The starting design was an antibody Fv set against a mostly helical face of an acyl carrier protein from Eubacteriales.

Target: MMKTLRERVLQILQEVRHDVDFEKETKLIDDGILDSFDIIAVVSELNENFEIEITADELEPENFNTLDAVVELVESLQ

Starting Fv: VH: EVQLAESGGGLVQPGGSLRLSCAASGFTLSRYPMHWVRQVTGNGLEWVSTIRNSGEIYYSDSVKGRFTVSRENAKNALFLQINGLRAGDTAVYYCARLGFEGGSLKTLWGRGTLVTVSS VL: DIQMTQSPSSLSASLGDRVTITCRASQTIKNQLNWYQQKPGKAPKLLIYGASTLQIGVPSRFSGSGSGTDFTLTISSLQPEDFATYYCQQLYDTGQVTFGQGTRLEIK

Co-folded model of the target and the binder:
């Protein structure tokens, strides 16, 4: 069974931070739940897995505060 | 205004101890990875330790077992307990935030505090 | 710890010269490398992050390249304000932020 884009993004996020409930959190960046090392790891994994290029222009809290925002960012860059 | 201010440096005998402090203003320190970095006069920068926002702590091999990082959220402050001091520990000690701020990768350094270990 | 090795340790150059500084990591750090400039008595200033992305406000004569273990900082036409010490720094996802030993760039 093929995974949805959302399921694939969720798995990547969970591999970086298994202790975070990404389906509930709405302020991953704004509340410091993900730190800069987490974001660098997430961006690296997203770029590799989806063959996209997340750059400095996309590194904004509104793109990373929620799971759905990250999914939307990945989709927009495909 | 976002600032870091180190204090607690001074002159100390070999084998002695100091407690360095880093006060943060204008941001919540516990929301960012924070670092201790030192610099010997005329030499390069040397990473000492990191505390991540999760509370996970990392030390360079040169200081493991002698240095201890702590964070006091009520004071918005970072501390470095430095024990068993040696001549090679003489340096200016900086606290630093080396990471993202508002989606941009940015750095913030304090002015540093000098630790001198008399030989 | 990941070891970062810079080359050369010092370099003398004239205004207008093209200058190249290299940095090698002891293991792959992908593109997670920063370059800093430091002048005497001042805190380091971030020039480049992610190996090649120029920080806001940094002149375009600075550029970075490389991936994996080998990285290069280039100054295309040296200006008087560029005489400083330069450091590479890895920003690995394990929390270490180790630095190269520095390259001192001096006026010839």
């Amino acid at each position: 069974m093929m995974k949805t884009l959302r399921e694939r993004v969720l798995q990547i996020l969970q591999e970086v931070r298994h202790d975070v409930d990404f389906e509930k959190e709405t302020k991953l960046i704004d509340d410091g739940i993900l730190d800069s090392f987490d974001i660098i790891a997430v961006v690296s994994e997203l770029n590799e897995n989806f063959e996209i290029e997340i750059t400095a222009d996309e590194l904004e809290p509104e793109n990373f505060n929620t799971l759905d925002a990250v999914v939307e960012l990945v989709e927009s860059l495909q | 205004e976002v600032q870091l201010a180190e204090s607690g440096g001074g002159l100390v005998q070999p084998g002695g101890s100091l407690r360095l402090s880093c006060a943060a203003s204008g941001f919540t320190l516990s929301r960012y990875p924070m670092h201790w970095v030192r610099q010997v006069t005329g030499n390069g920068l040397e990473w000492v330790s990191t505390i991540r926002n999760s509370g996970e702590i990392y030390y360079s091999d040169s200081v493991k077992g002698r240095f201890t990082v702590s964070r006091e959220n009520a004071k918005n402050a970072l501390f470095l307990q430095i024990n068993g001091l040696r001549a090679g520990d003489t340096a200016v000690y900086y606290c630093a935030r080396l990471g993202f701020e508002g989606g941009s990768l940015k750095t913030l350094w304090g002015r540093g505090t000098l630790v001198t270990v008399s030989s | 710890d990941i070891q970062m090795t810079q080359s050369p340790s010092s370099l003398s150059a004239s205004l207008g010269d093209r200058v190249t500084i290299t940095c090698r990591a002891s293991q792959t750090i992908k593109n997670q490398l920063n370059w800093y400039q430091q002048k005497p008595g001042k805190a380091p200033k971030l020039l480049i992050y992610g190996a090649s992305t120029l920080q806001i406000g940094v002149p375009s004569r600075f550029s970075g390249s490389g991936s994996g273990t080998d990285f290069t900082l280039t100054i295309s036409s040296l200006q008087p304000e560029d005489f400083a010490t330069y450091y590479c720094q890895q920003l690995y996802d394990t929390g270490q932020v180790t630095f190269g030993q520095g390259t001192r760039l001096e006026i010839k």

All structures and binding outcomes here were computed, with none confirmed by measurement. Numbering runs sequentially along each chain.

Heavy-chain Pro33, His35 and Arg52 and light-chain Leu91 and Val97 surrounded target Phe37, with Arg52 also salt-bridging target Asp35 and Asp38. Heavy-chain Phe100 lay against target Ile39 and Leu59.

The first mutant was heavy-chain Pro33Ile + Gly103Asn with light-chain Tyr92Leu + Gly95Tyr. Pro33 had touched target Asp35 and Phe37, the others little or nothing. With these applied, predicted binding was greatly reduced. No reliable pose emerged, leaving the cause unclear.

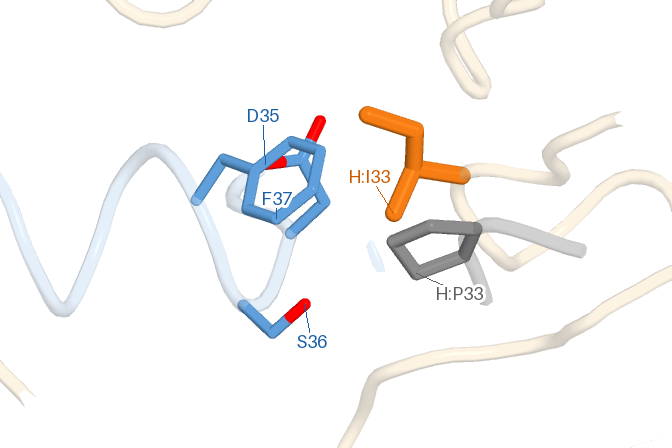
Heavy-chain Pro33Ile near target Asp35 and Phe37, with the old side chain gray, the new orange and the target blue. Only one of the repeated predictions is pictured each time, with dashes for its possible hydrogen bonds; the discussion ignores those that don't recur across predictions.

Next came heavy-chain Phe100Leu + Gly102Pro with light-chain Lys30Leu + Gln32Tyr. Besides Phe100's contacts, Gly102 had grazed target Glu60, Lys30 had salt-bridged target Glu48, and Gln32 had met target Ile40. This set greatly improved modelled binding and became the running best. In a shifted pose, Leu100 met target Ile40, Leu30 reached target Glu53, and Pro102 nestled among target Ile29, Ile39 and Leu59 through Pro61. Tyr32 covered target Ile40, Thr55, Ala56 and Leu59 and hydrogen-bonded to the Ile54 and Thr55 backbone. Broader nonpolar burial probably helped.

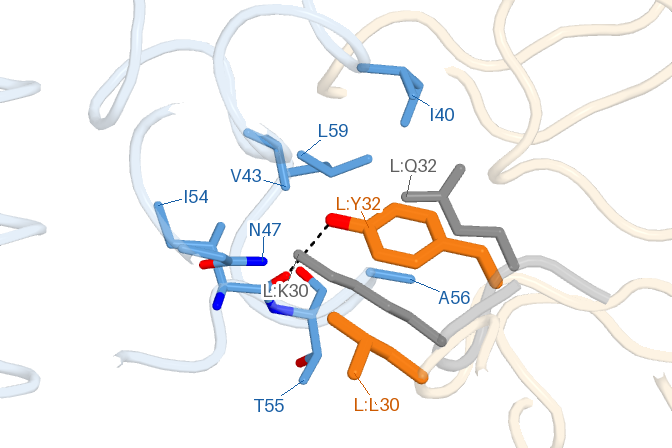
Light-chain Gln32Tyr + Lys30Leu near target Ile40, Ile54 and Thr55, the old binder laid onto the new pose.

Heavy-chain Arg52Tyr + Leu100His replaced the partners of target Asp35, Asp38 and Ile40. It left a much weaker predicted binder, with no dependable pose. Losing a positive charge beside two aspartates plausibly contributed.

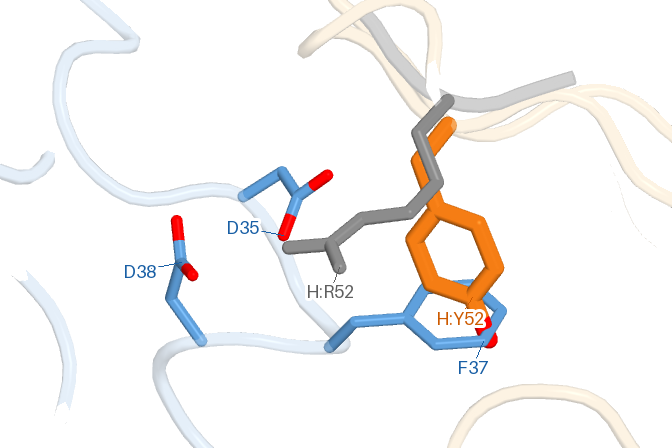
Heavy-chain Arg52Tyr on the earlier pose, near target Asp35, Phe37 and Asp38.

Heavy-chain Glu101Lys + light-chain Tyr32Asp altered a contact with target Ser36 and the tyrosine's broad footprint. The predicted call was sharply reduced binding. No convincing complex resulted; aspartate would presumably suit the ring's nonpolar surroundings poorly, especially on an acidic target.

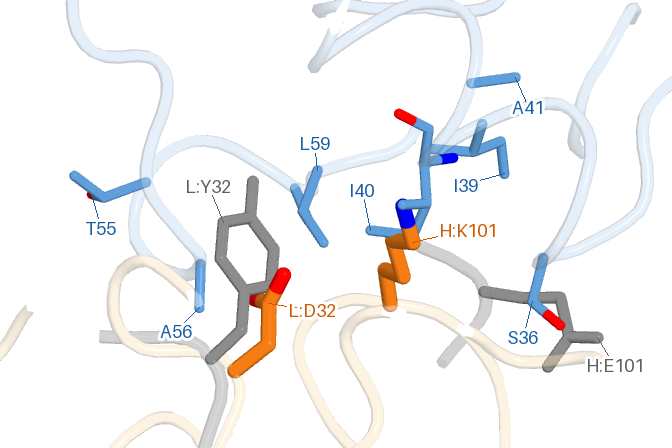
Light-chain Tyr32Asp + heavy-chain Glu101Lys on the earlier pose, near target Ser36, Ile40 and Leu59.

Heavy-chain Arg52Ser + Glu101Trp with light-chain Leu30Lys + Asn31Ser changed residues touching, respectively, the target's aspartate pair, Ser36, Glu53 and Ala56. Upon these changes, the complex was predicted to form far less readily. Its pose was unresolved, with the missing arginine again one suspect.

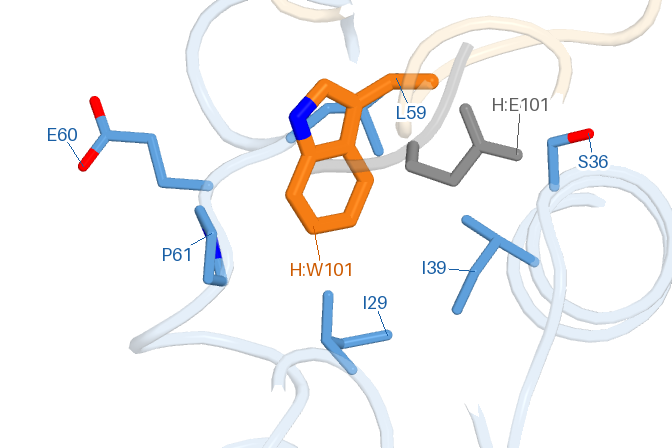
Heavy-chain Glu101Trp near target Ser36, Ile39 and Leu59.

Heavy-chain Leu100Phe + Pro102Gly restored two starting residues where leucine had met target Ile40 and proline the patch around target Ile29. With this applied, modelled binding was reduced. Phe100 touched target Leu59, while Gly102 only brushed target Pro61, suggesting that the patch needed covering.

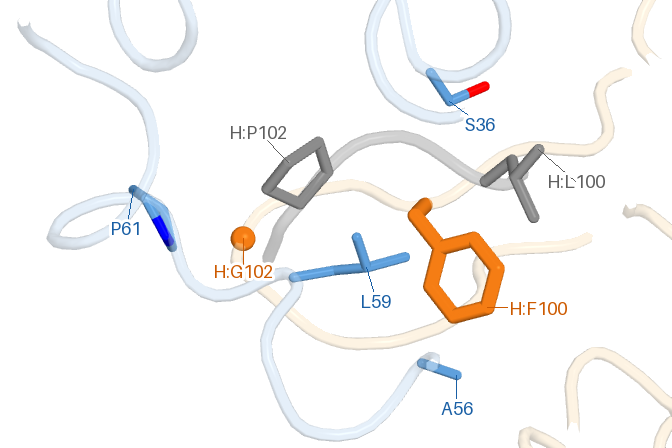
Heavy-chain Pro102Gly + Leu100Phe near target Leu59 and Pro61, the old binder laid onto the new pose.

In heavy-chain Ser104Gly + light-chain Thr94Leu, the serine had lacked a steady contact and the threonine had touched target Ile40. The pair improved predicted binding and became the running best. Leu94 spanned target Ser36, Phe37 and Ile40, while Gly104 skimmed target Leu59 and Glu60. Heavy-chain Leu100 gained target Ile29 and Ile39 as Pro102 receded. A larger nonpolar side chain and a more pliable loop may both have helped.

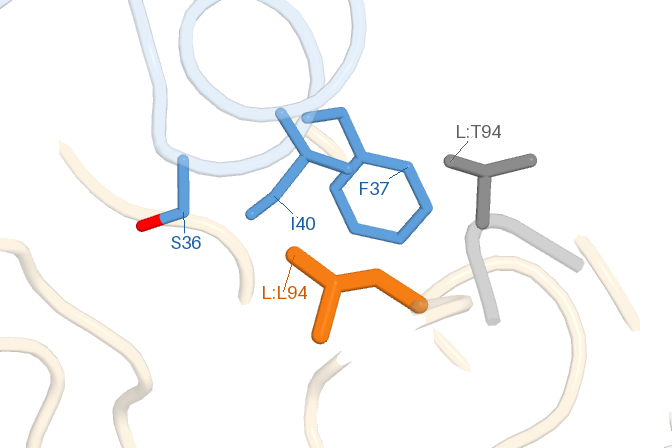
Light-chain Thr94Leu near target Ser36, Phe37 and Ile40, the old binder laid onto the new pose.

Heavy-chain Asn53Lys + light-chain Asn31Tyr replaced two hydrogen-bonding residues, the first reaching target Gly32's backbone, the second target Asp57 and Ala56's backbone. The Fv came out a far weaker predicted binder and could not be placed reliably. Bulkier residues probably could not reproduce those short polar links.

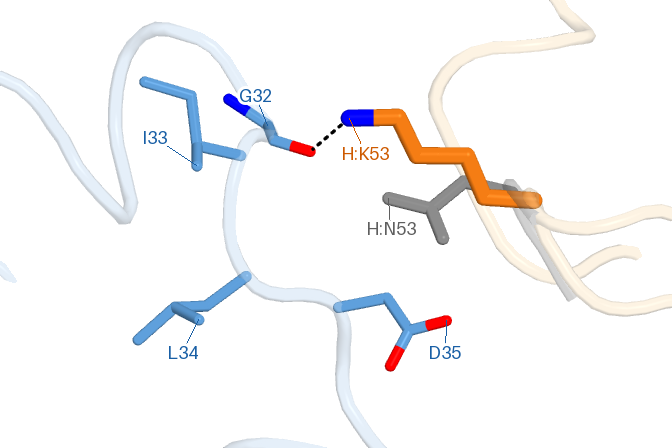
Heavy-chain Asn53Lys near target Gly32 and Asp35.

Then came heavy-chain Arg31Ser + Gly104Leu with light-chain Leu30Thr + Gly50Leu. Arg31 had rested on target Asp31; the rest had made glancing contacts. The predicted call was reduced binding. The pose moved, and although Leu50 reached target Ala56, heavy-chain Leu100 lost target Ile29 and Ile39, possibly the costlier side of the trade.

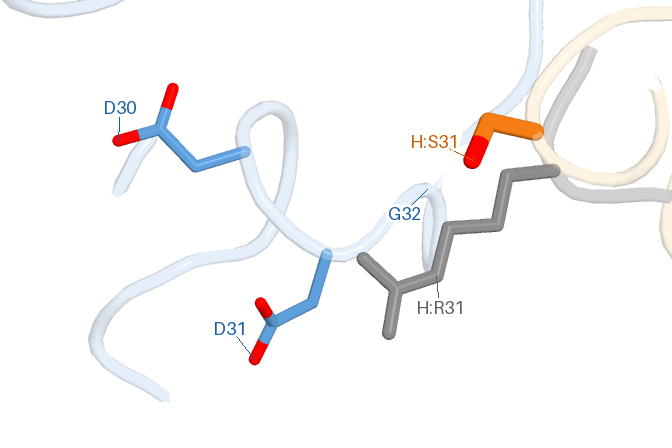
Heavy-chain Arg31Ser near target Asp30, Asp31 and Gly32.

Light-chain Tyr32Phe + Leu94Ser changed the residues bonding to target Ile54's backbone and covering target Phe37. Upon this change, the modelled complex formed less readily. Phe32 kept the ring's packing without the hydrogen bond, and Ser94 hardly reached the target. Either loss could have been responsible.

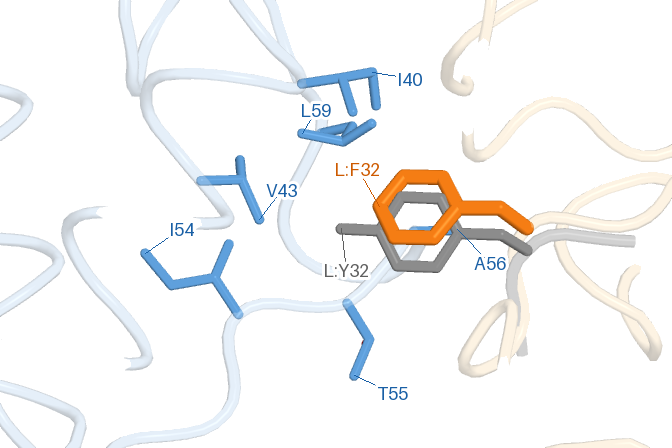
Light-chain Tyr32Phe near target Ile40, Ile54 and Leu59.

Heavy-chain Leu98Pro came with light-chain Leu30Phe + Tyr32Phe + Gly50Leu. Leu98's backbone had hydrogen-bonded to target Ser36; of the others, only Tyr32 had been closely engaged. With these applied, expected binding fell steeply. Pro98, lacking an amide hydrogen, made no such bond, and Phe32 retained only target Ile40, so two anchors had apparently loosened.

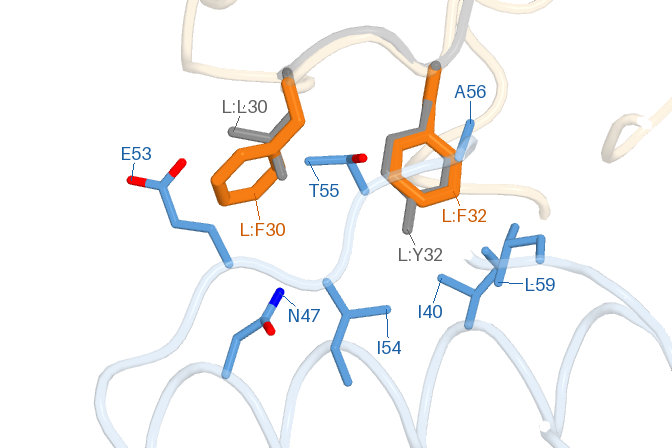
Light-chain Tyr32Phe + Leu30Phe near target Ile40, Glu53 and Ile54.

In heavy-chain Ile57Thr + Pro102Gly with light-chain Leu30Lys + Leu94Ser, only Leu94 had been firmly packed, around target Phe37. The set badly impaired predicted binding. The pose shifted, Ser94 merely grazed target Phe37, and Lys30 salt-bridged target Glu45, which seemingly could not offset the lost packing.

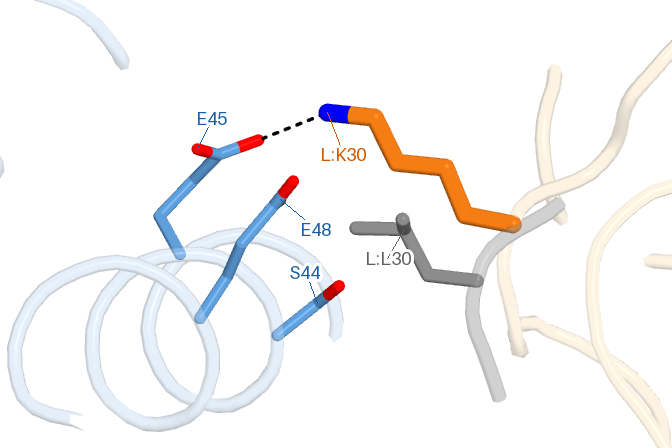
Light-chain Leu30Lys near target Ser44, Glu45 and Glu48, the old binder laid onto the new pose.

Heavy-chain Leu100Phe + Pro102Gly with light-chain Leu30Lys + Tyr32Gln reversed the second mutant's changes, whose main contacts now lay around target Ile39 and Leu59. This left a much weaker binder by prediction. In an altered pose, Phe100 still covered that patch, but Gln32 touched only target Ile40 and Ser44, and heavy-chain Arg52 neared target Arg17. The missing tyrosine and charge repulsion were both plausible causes.

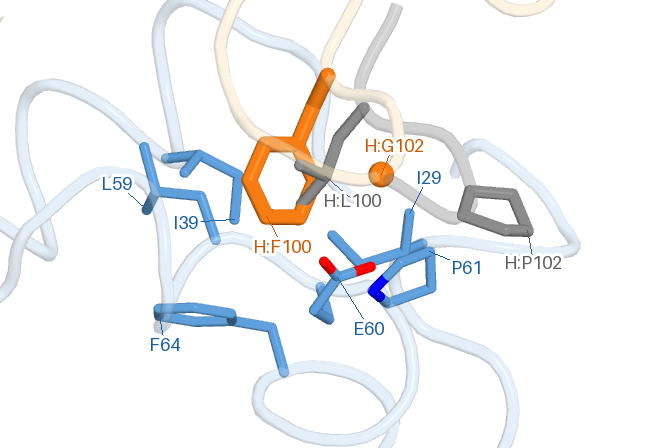
Heavy-chain Leu100Phe + Pro102Gly near target Ile29, Ile39, Leu59 and Phe64.

Heavy-chain Gly104Arg + light-chain Tyr32Lys put positive charges where glycine had skimmed target Leu59 and tyrosine had pressed against it. The predicted call was far weaker binding, without a trustworthy pose. Complementing the target's overall charge was apparently no substitute for local fit.

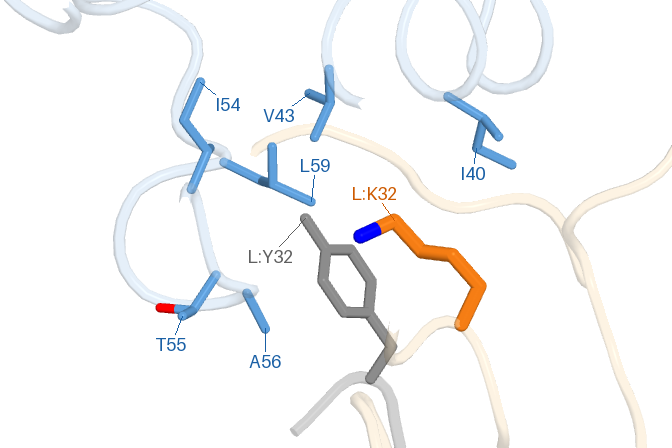
Light-chain Tyr32Lys near target Ile40, Ala56 and Leu59.

Heavy-chain Leu100Phe + Gly103Pro changed the leucine lying across target Ile29, Ile39 and Pro61 and a glycine whose backbone bonded to target Glu60. Afterward, the complex was expected to form less readily. Phe100 traded part of that patch for target Ser36 and Ile40, and Pro103 made no lasting contact, perhaps because proline constrained the loop.

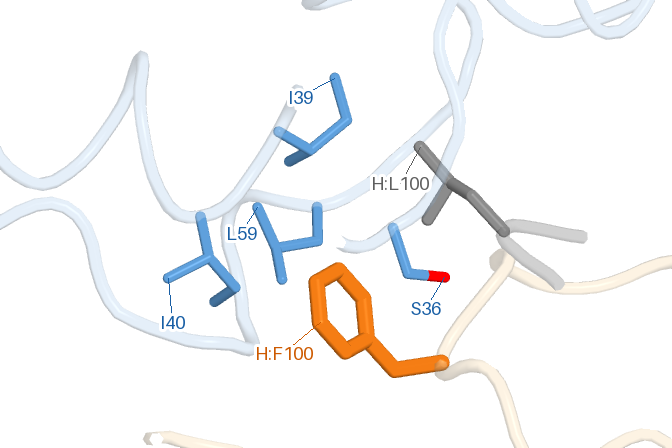
Heavy-chain Leu100Phe near target Ser36, Ile39, Ile40 and Leu59, the old binder laid onto the new pose.

Heavy-chain Leu105Val + light-chain Tyr32His shrank two residues that had both touched target Leu59. With the pair applied, computed binding was greatly reduced. Val105 only brushed target Ser36, and His32 kept target Ala56 and Leu59 but lost Ile40, Thr55 and the backbone bond. Both probably lacked the reach.

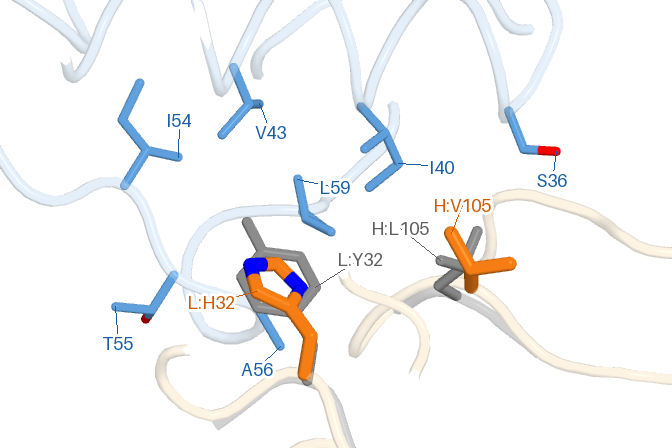
Light-chain Tyr32His + heavy-chain Leu105Val near target Ser36, Ala56 and Leu59.

The overall best carried heavy-chain Phe100Leu + Gly102Pro + Ser104Gly and light-chain Lys30Leu + Gln32Tyr + Thr94Leu. It was predicted to bind far better than the start, with moderate confidence in its modelled interface.

Final Fv: VH: EVQLAESGGGLVQPGGSLRLSCAASGFTLSRYPMHWVRQVTGNGLEWVSTIRNSGEIYYSDSVKGRFTVSRENAKNALFLQINGLRAGDTAVYYCARLGLEPGGLKTLWGRGTLVTVSS VL: DIQMTQSPSSLSASLGDRVTITCRASQTILNYLNWYQQKPGKAPKLLIYGASTLQIGVPSRFSGSGSGTDFTLTISSLQPEDFATYYCQQLYDLGQVTFGQGTRLEIK

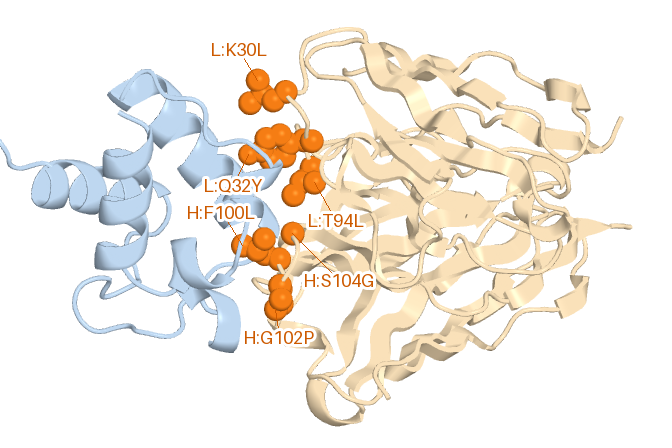
The final complex, with the target pale blue, the binder pale orange and side chains differing from the start as orange spheres.

Since changes always came in groups, individual roles remained inferences. The predictions favored nonpolar cover from heavy-chain Leu100 over target Ile29, Ile39 and Pro61, heavy-chain Leu105 on target Leu59, and light-chain Leu94 over target Phe37 and Ile40. At light-chain position 32 they favored tyrosine, offering both a ring for packing and a hydrogen bond to the target backbone.

Around that core, they favored positive heavy-chain Arg52 facing target Asp35 and Asp38, compact hydrogen-bonding asparagines at heavy-chain 53 and light-chain 31, and a heavy-chain loop retaining Pro102 and Gly104. They disfavored mutants that put charged or smaller residues at light-chain 32, serine at light-chain 94, bulk at heavy-chain 104, or proline at heavy-chain 98 or 103, where the backbone itself bonded to the target.